Design review: a minibinder against a Burkholderiaceae helix-turn-helix protein

The starting design was a helical minibinder of 81 residues, set against a helix-turn-helix protein from Burkholderiaceae, possibly a single domain of it. All structures and outcomes here were computed, and none was measured in the lab.

Target: METNTVVHPGFILRQLLKKRNISSKDFATELGESPAAISNIMTGKKSISVGLARKLSGFFADEENAADYTPLAWLTAQAKFDIEQHEREHAIEVAADENRFGMAACEGAREARFNG

Starting binder: SVSFKEIAQFYLDVLLEHGKDNSPEEAHRQASEIARNLFVGVKLEHLTLLFMAFMKFRKEGLSNEEATERTIEYVIKLLNQ

Modelled complex:
Amino acid sequence: METNTVVHPGFILRQLLKKRNISSKDFATELGESPAAISNIMTGKKSISVGLARKLSGFFADEENAADYTPLAWLTAQAKFDIEQHEREHAIEVAADENRFGMAACEGAREARFNG
Amino acid sequence: SVSFKEIAQFYLDVLLEHGKDNSPEEAHRQASEIARNLFVGVKLEHLTLLFMAFMKFRKEGLSNEEATERTIEYVIKLLNQ
Repeated sequence: METNTVVHPGFILRQLLKKRNISSKDFATELGESPAAISNIMTGKKSISVGLARKLSGFFADEENAADYTPLAWLTAQAKFDIEQHEREHAIEVAADENRFGMAACEGAREARFNG
Repeated sequence: SVSFKEIAQFYLDVLLEHGKDNSPEEAHRQASEIARNLFVGVKLEHLTLLFMAFMKFRKEGLSNEEATERTIEYVIKLLNQ
């Protein structure tokens, strides 16, 4: 069961805070964010906003790999997660519809519509 | 991107943390919700297998660390059949 799964950037934030041994509550205070907002990001319930991405970038600017934590990096990670999650949900819906109607029926109908 | 091993480790870490203040079943529910929110395509069935195996190994007397290692190995092996 080796799979590469796309992660919510909140997981990355959890790992960074664990590395620094900083509680999410203390981190929220440091950033001027509510503890609930930070918790919701770290549990995947909330998306990273532009404003938060800029604060995160500033806080982690002293990391050796700081280029991985720019505002654009955080926002791109969020967008990638959102797109992949939507794509997976869409694939399930398409597969269910195709099973109901059959692939041959769909292919034949497409050709008829195009020519007629 | 992350592997199933990393997801399983994370799920079990959260399970243990939430188990401090909750029943094992509630800790499982909370940890499962978080893992499914953070990782695309994580199946509850697989997290439930992790929960059941972990609880079994803990009941057999393994430490949290040992039970975690055994649980991950066992479930990966089971799912690769």

The binder's first residues lay along the target's N-terminal loop, with S1 against target N4, and V2 and I7 touching target V7 and T5. In helix 1, F10 rested on target F11 and R14. From helix 2, I34, N37 and L38 met target T43 and G44, and L38 also reached target H8, G10 and F11. In the following loop, F39 lay on target T5, V7 and F11, while V40 sat between target V6 and the helix bearing F81, E84, Q85 and R88. L79 and N80 of helix 4 touched target M1.

Mutations are always in the binder, and each variant was compared with the reference, the best design up to that point.

Variant 1. F4→W and V14→I, both in helix 1, improved the modelled interface. The contacts do little to explain why. F4 had grazed target M1 and T3, whereas W4 grazed only T3, and position 14 just brushed target R14 before and after. Both mutations added hydrophobic bulk at the rim, but neither can be credited alone. This variant became the reference.

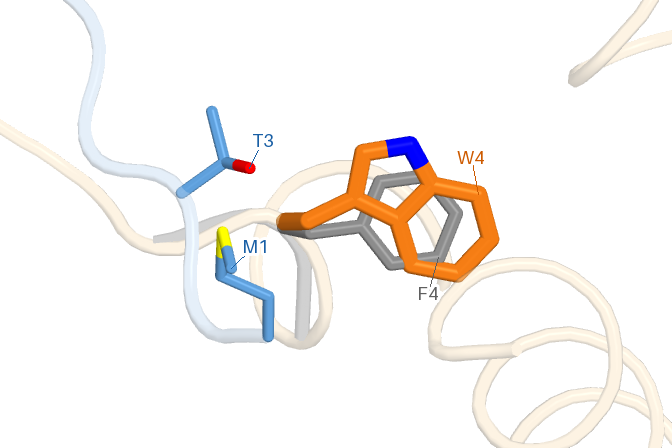
F4→W beside target M1 and T3, with the old side chain in gray, the new one in orange and target residues in blue. Throughout, dashed lines are the polar contacts of just the one model drawn; some don't hold up in repeat predictions, and the text doesn't count them.

Variant 2. With F10→E in helix 1 and V40→L in the loop after helix 2, the modelled interface improved. E10 kept the phenylalanine's contact with target F11, and replaced packing on target R14 with salt bridges to R14 and K18 and a hydrogen bond to Q15. A carboxylate plausibly suits this basic patch, where binder D13 now also paired with target K18. L40 kept the backbone hydrogen bond to target V6 and the packing on F81, E84, Q85 and R88, but gave up packing on V6 and a bond to T5. Both mutations were carried into the new reference, their separate shares unknown.

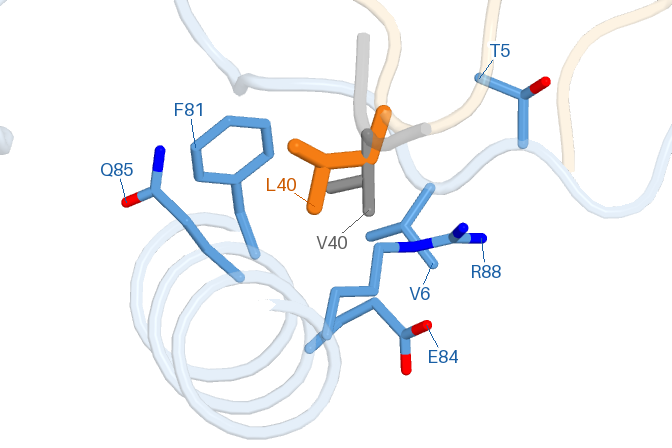
V40→L among target T5, V6, F81, E84, Q85 and R88.

Variant 3. L38→S, at the end of helix 2, was paired with L40→K, and the modelled interface deteriorated sharply. The binder could no longer be placed with confidence. L38 had packed on target H8, G10 and T43, and L40 on the helix carrying target F81. Losing both leucines probably removed much of the buried nonpolar surface, and a lysine near target R88 may also have been repelled.

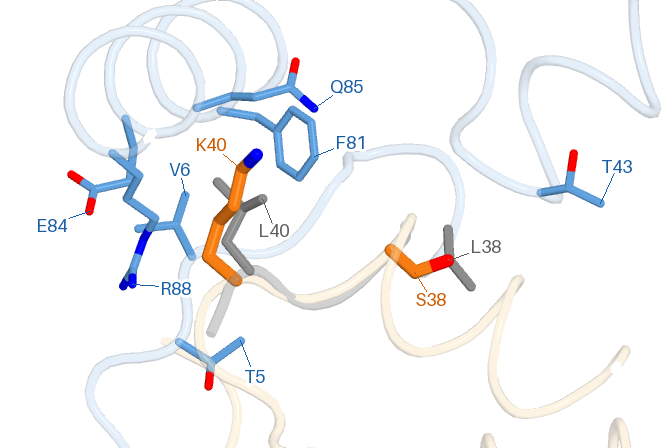
L40→K and L38→S laid onto the reference pose, near target V6, T43, F81 and R88.

Variant 4. Combining W4→K with L38→S made the modelled interface much worse. In the reference, W4 lay on target M1 and shared a backbone hydrogen bond with it; K4 made no lasting contact. S38 held its backbone bond to target H8 but lost the leucine's packing on H8, G10 and T43. Serine is probably too small and polar to cover that surface, though the lysine may have contributed.

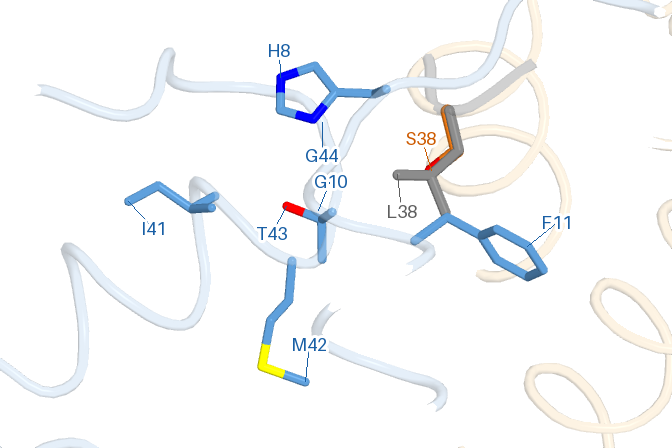
L38→S facing target H8, G10, F11, T43 and G44.

Variant 5. E10→Q, together with L79→F in helix 4, caused a large deterioration in the modelled interface. Q10 still touched target F11, but the salt bridges to R14 and K18 and the hydrogen bond to Q15 were gone. Glutamine has nearly the shape of glutamate, which points to the charge as what mattered. However, F79 also loosened the contact with target M1, so the cause was not isolated.

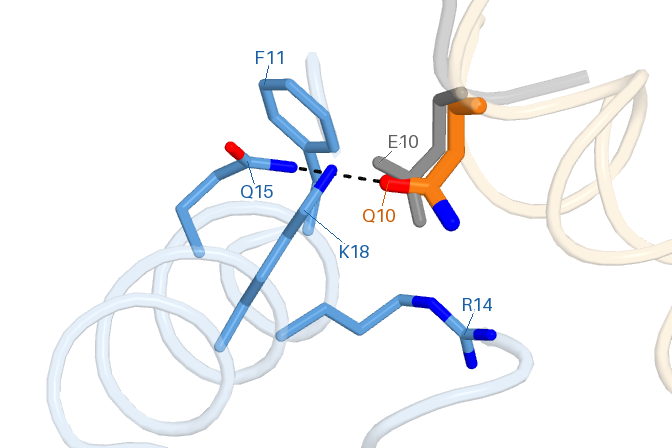
E10→Q beside target F11, R14, Q15 and K18.

Variant 6. After V2→N near the N-terminus and D13→Y in helix 1, the modelled interface deteriorated heavily. V2 had packed on target T5 and F11 and hydrogen-bonded to the backbone at T3, while N2 held no consistent contact. Y13 leaned on target K18 but could not replace the aspartate's salt bridge. A small hydrophobic contact and a charge pair disappeared together, and either could account for the drop.

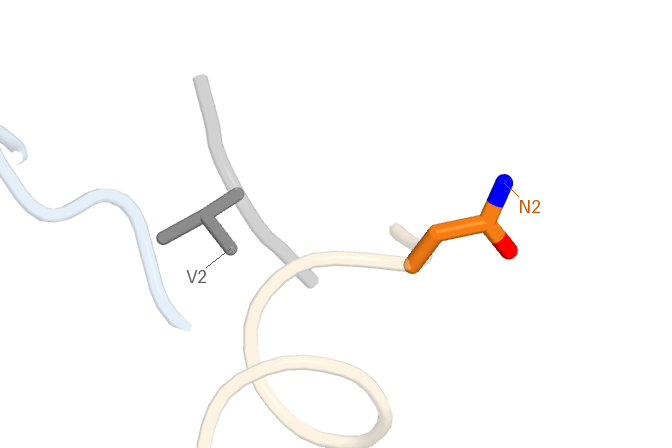
V2→N, with the old binder laid onto the new pose and no target residue close enough to be drawn.

Variant 7. W4→F, with T68→I in helix 4, left the modelled interface essentially unchanged. F4 lost the tryptophan's contacts with target M1, and position 68 stayed clear of the target in both forms. Elsewhere, binder E17 formed a salt bridge with target R14. Unless these effects cancelled, the contact between position 4 and target M1 counted for little. The reference stayed as it was.

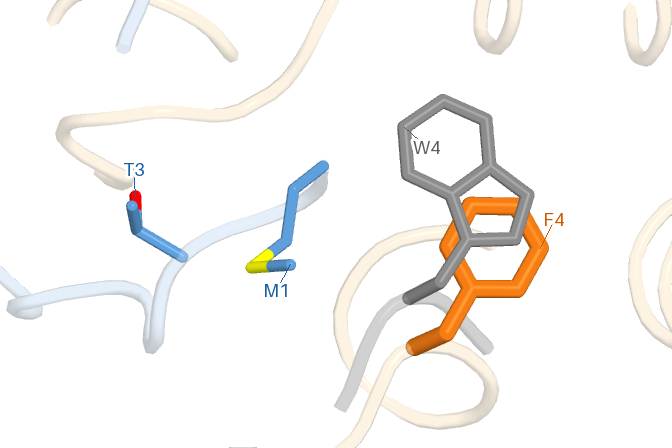
W4→F near target M1 and T3.

Variant 8. The mutations E10→R and L40→R led to a steep deterioration of the modelled interface, and no reliable pose emerged. In the reference arrangement, R10 would face target R14 and K18, where glutamate had made salt bridges, and R40 would lie near target R88. Repulsion between like charges is a reasonable inference at both sites.

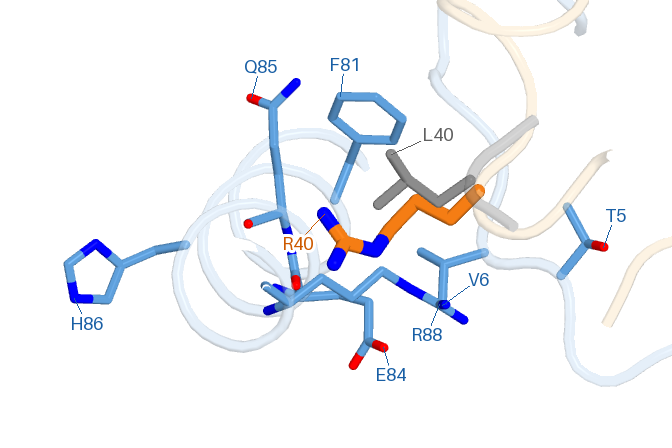
L40→R laid onto the reference pose, near target V6, F81, E84, Q85 and R88.

Variant 9. With V2→S and L38→V, the modelled interface fared far worse. S2 only skimmed the target around T5 and F11, where valine had packed. V38 kept the backbone bond to target H8 and the contact with T43, and touched F11, but no longer packed on H8 or G10. Valine is hydrophobic too, so any cost at position 38 probably came from its shorter reach and branching close to the backbone.

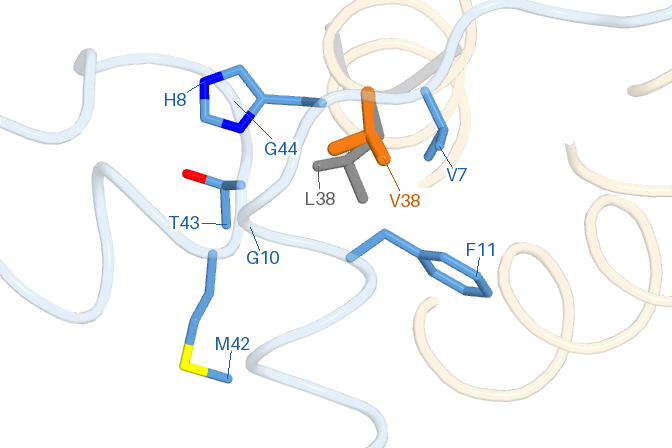
L38→V against target H8, G10, F11 and T43.

Variant 10. N37→R in helix 2 and N80→V in helix 4 made the modelled interface deteriorate. R37 kept the asparagine's contact with target G44 and extended to K45, bringing two positive charges close together, which may have been unfavorable. Position 80 only grazed target M1 either way. Binder L38 also lost its packing on target H8, another possible cost.

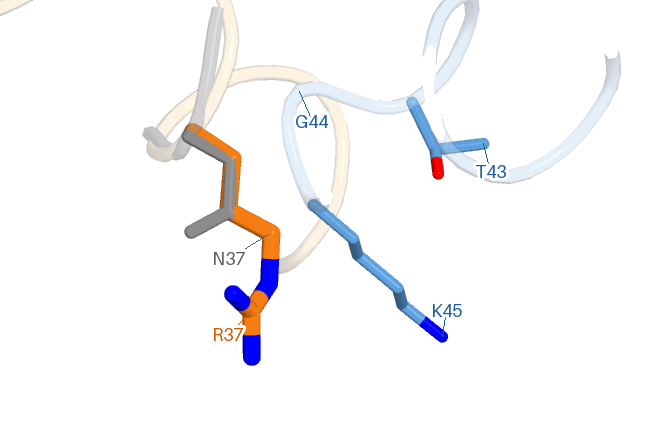
N37→R beside target T43, G44 and K45.

Variant 11. E10→N and L38→A brought a severe deterioration of the modelled interface, with no dependable placement of the binder. Asparagine is shorter than glutamate and lacks the charge that paired with target R14 and K18. Alanine keeps little of the side chain that covered target H8, G10 and T43. Both sites were probably weakened at once.

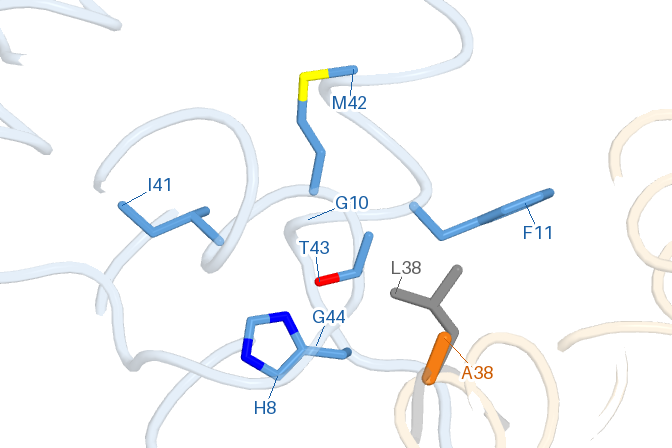
L38→A with target H8, G10, F11, T43 and G44.

Variant 12. When L38→K was joined by L40→G, the modelled interface deteriorated greatly and the pose became uncertain. Lysine would bring a positive charge into the spot leucine had filled, not far from target R14. Glycine would leave nothing to pack on target F81 and its neighbors, and could loosen the loop that bonded to target V6.

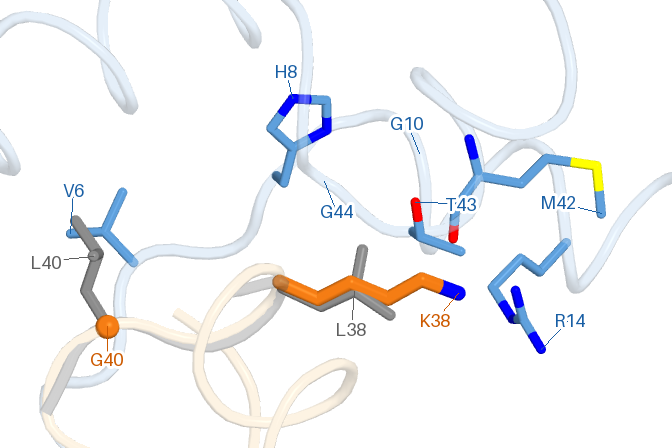
L38→K and L40→G laid onto the reference pose, near target V6, H8, G10, R14 and T43.

Variant 13. I34→W in helix 2 and V42→I in the following loop gave a poorer modelled interface. I34 had touched only target T43, while W34 added packing on R14 and M42 and a hydrogen bond to the M42 backbone. I42 reached target T5, which valine had not. Binder I14 lost its packing on target R14, perhaps displaced by the indole, but the contacts do not clearly explain the decline.

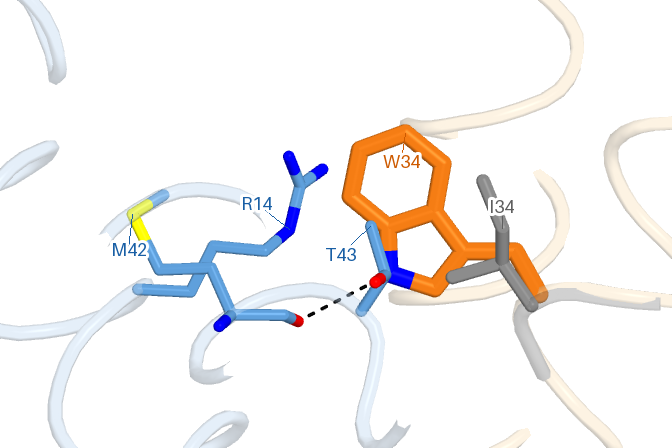
I34→W beside target R14, M42 and T43.

Variant 14. F39→P and L79→K were followed by a major deterioration of the modelled interface, and the binder found no convincing position. F39 had lain across target T5, V7 and F11. Proline removes that aromatic surface and constrains the backbone between L38 and L40, both of which hydrogen-bonded to the target. That seems the likelier cause, although L79→K also replaced a hydrophobic partner of target M1.

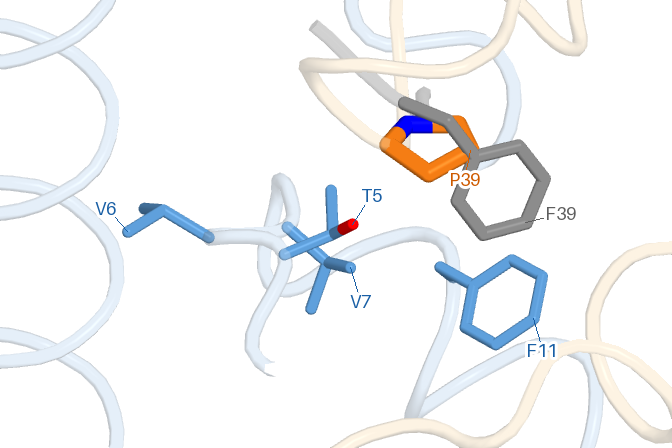
F39→P near target T5, V6, V7 and F11.

Variant 15. The adjacent loop mutations L40→W and G41→Y made the modelled interface deteriorate substantially. W40 packed on target Q85, R88 and E89, losing the leucine's contacts with F81 and E84 and its backbone bond to V6. Y41, like the glycine, hardly touched target R88. Binder I7 and F39 both came away from target T5, suggesting that the added bulk pushed the loop out of its seat.

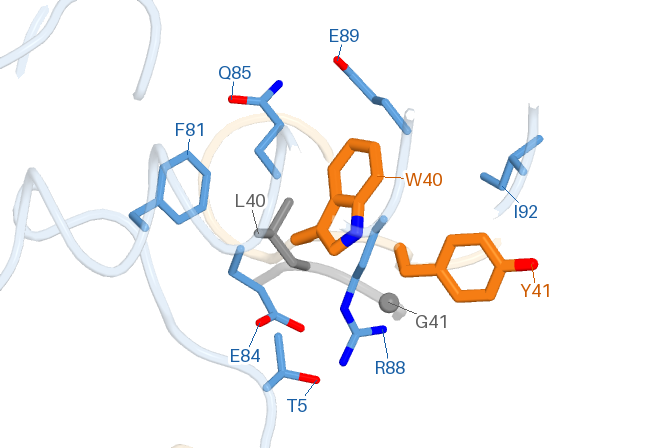
L40→W and G41→Y near target T5, F81, E84, Q85, R88 and E89.

Variant 16. With W4→Y and L38→K, the modelled interface deteriorated badly, and no trustworthy pose was obtained. Position 4 stayed aromatic, and a similar swap had been tolerated in variant 7. Suspicion therefore falls mainly on lysine, whose charge seems poorly suited to the site leucine had occupied against target H8, G10 and T43.

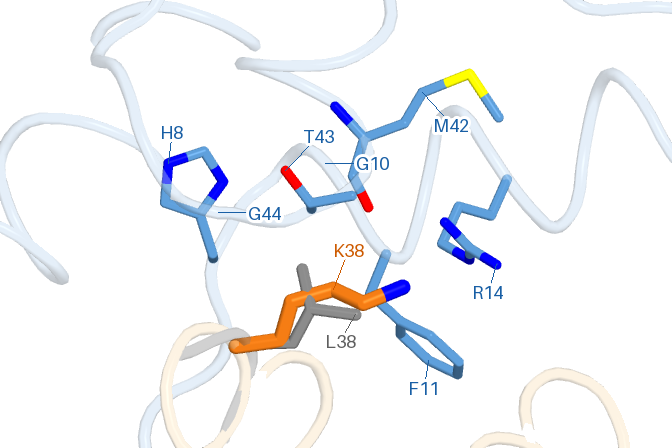
L38→K laid onto the reference pose, near target H8, G10, F11, R14 and T43.

Variant 17. W4→F and E10→L produced a far poorer modelled interface, and the binder shifted on the target. F4 made no lasting contact. L10 retained packing on target F11 but none of the polar bonds to R14, Q15 and K18, and binder V2 and I7 lost contacts as well. Since W4→F had been tolerated in variant 7, losing the glutamate was probably the main cause.

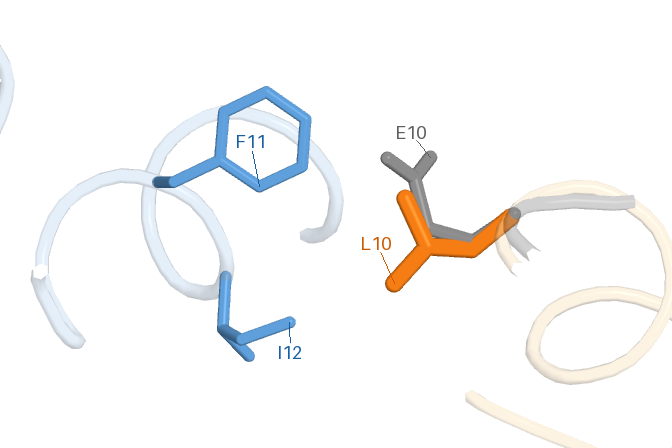
E10→L near target F11 and I12, with the old binder laid onto the new pose.

Variant 18. Pairing W4→Y with L38→V made the modelled interface deteriorate by a wide margin. Y4 still packed on target M1 and added T3, though without the backbone bond. V38 behaved as in variant 9, touching target F11 and T43 while losing packing on H8 and G10. The same loss beside a different partner mutation suggests that valine fits this site poorly.

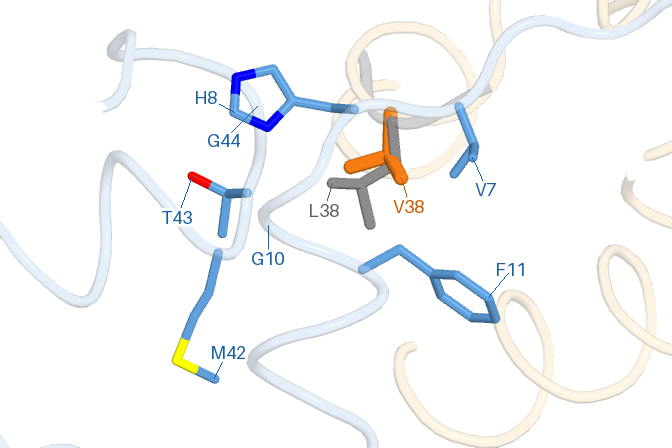
L38→V among target V7, H8, G10, F11 and T43.

The best design overall was variant 2, which carried F4→W, F10→E, V14→I and V40→L. Its modelled interface was much improved over the start and was predicted with confidence.

Final binder: SVSWKEIAQEYLDILLEHGKDNSPEEAHRQASEIARNLFLGVKLEHLTLLFMAFMKFRKEGLSNEEATERTIEYVIKLLNQ

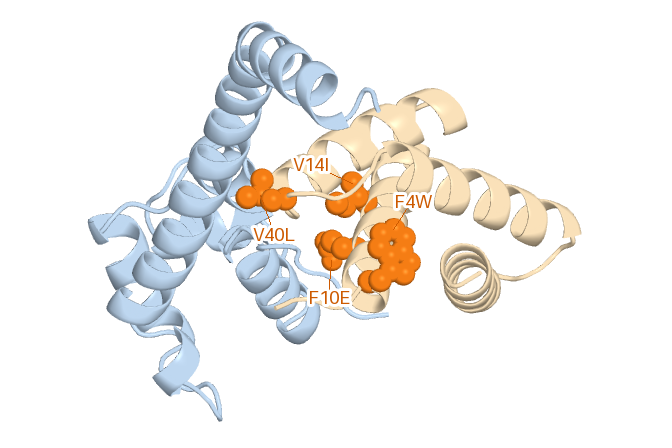
The whole final complex, with the target in pale blue, the binder in pale orange and side chains that differ from the start as orange spheres.

The predictions favor a hydrophobic run at binder positions 38 to 40, backed by backbone hydrogen bonds to target H8 and V6. They favor leucine at 38, against target H8, G10 and T43; phenylalanine at 39, over target T5, V7 and F11; and a medium aliphatic residue such as leucine at 40, against the helix bearing target F81. They also favor acidic side chains facing target R14 and K18, above all glutamate at 10, supported by aspartate at 13. Valine at 2 appears useful against target T5 and F11, while position 4 seems more forgiving.

The predictions disfavor small or charged residues at 38, proline at 39, glycine or great bulk at 40, and neutral replacements for E10. They also disfavor positive charges at 10, 37 and 40, each of which faces a basic target residue. Extra contacts from large side chains, as at 34 and 37, brought no predicted benefit. Because every variant changed two residues, these preferences are inferences, best supported at positions 10, 38 and 40, where several substitutions pointed the same way.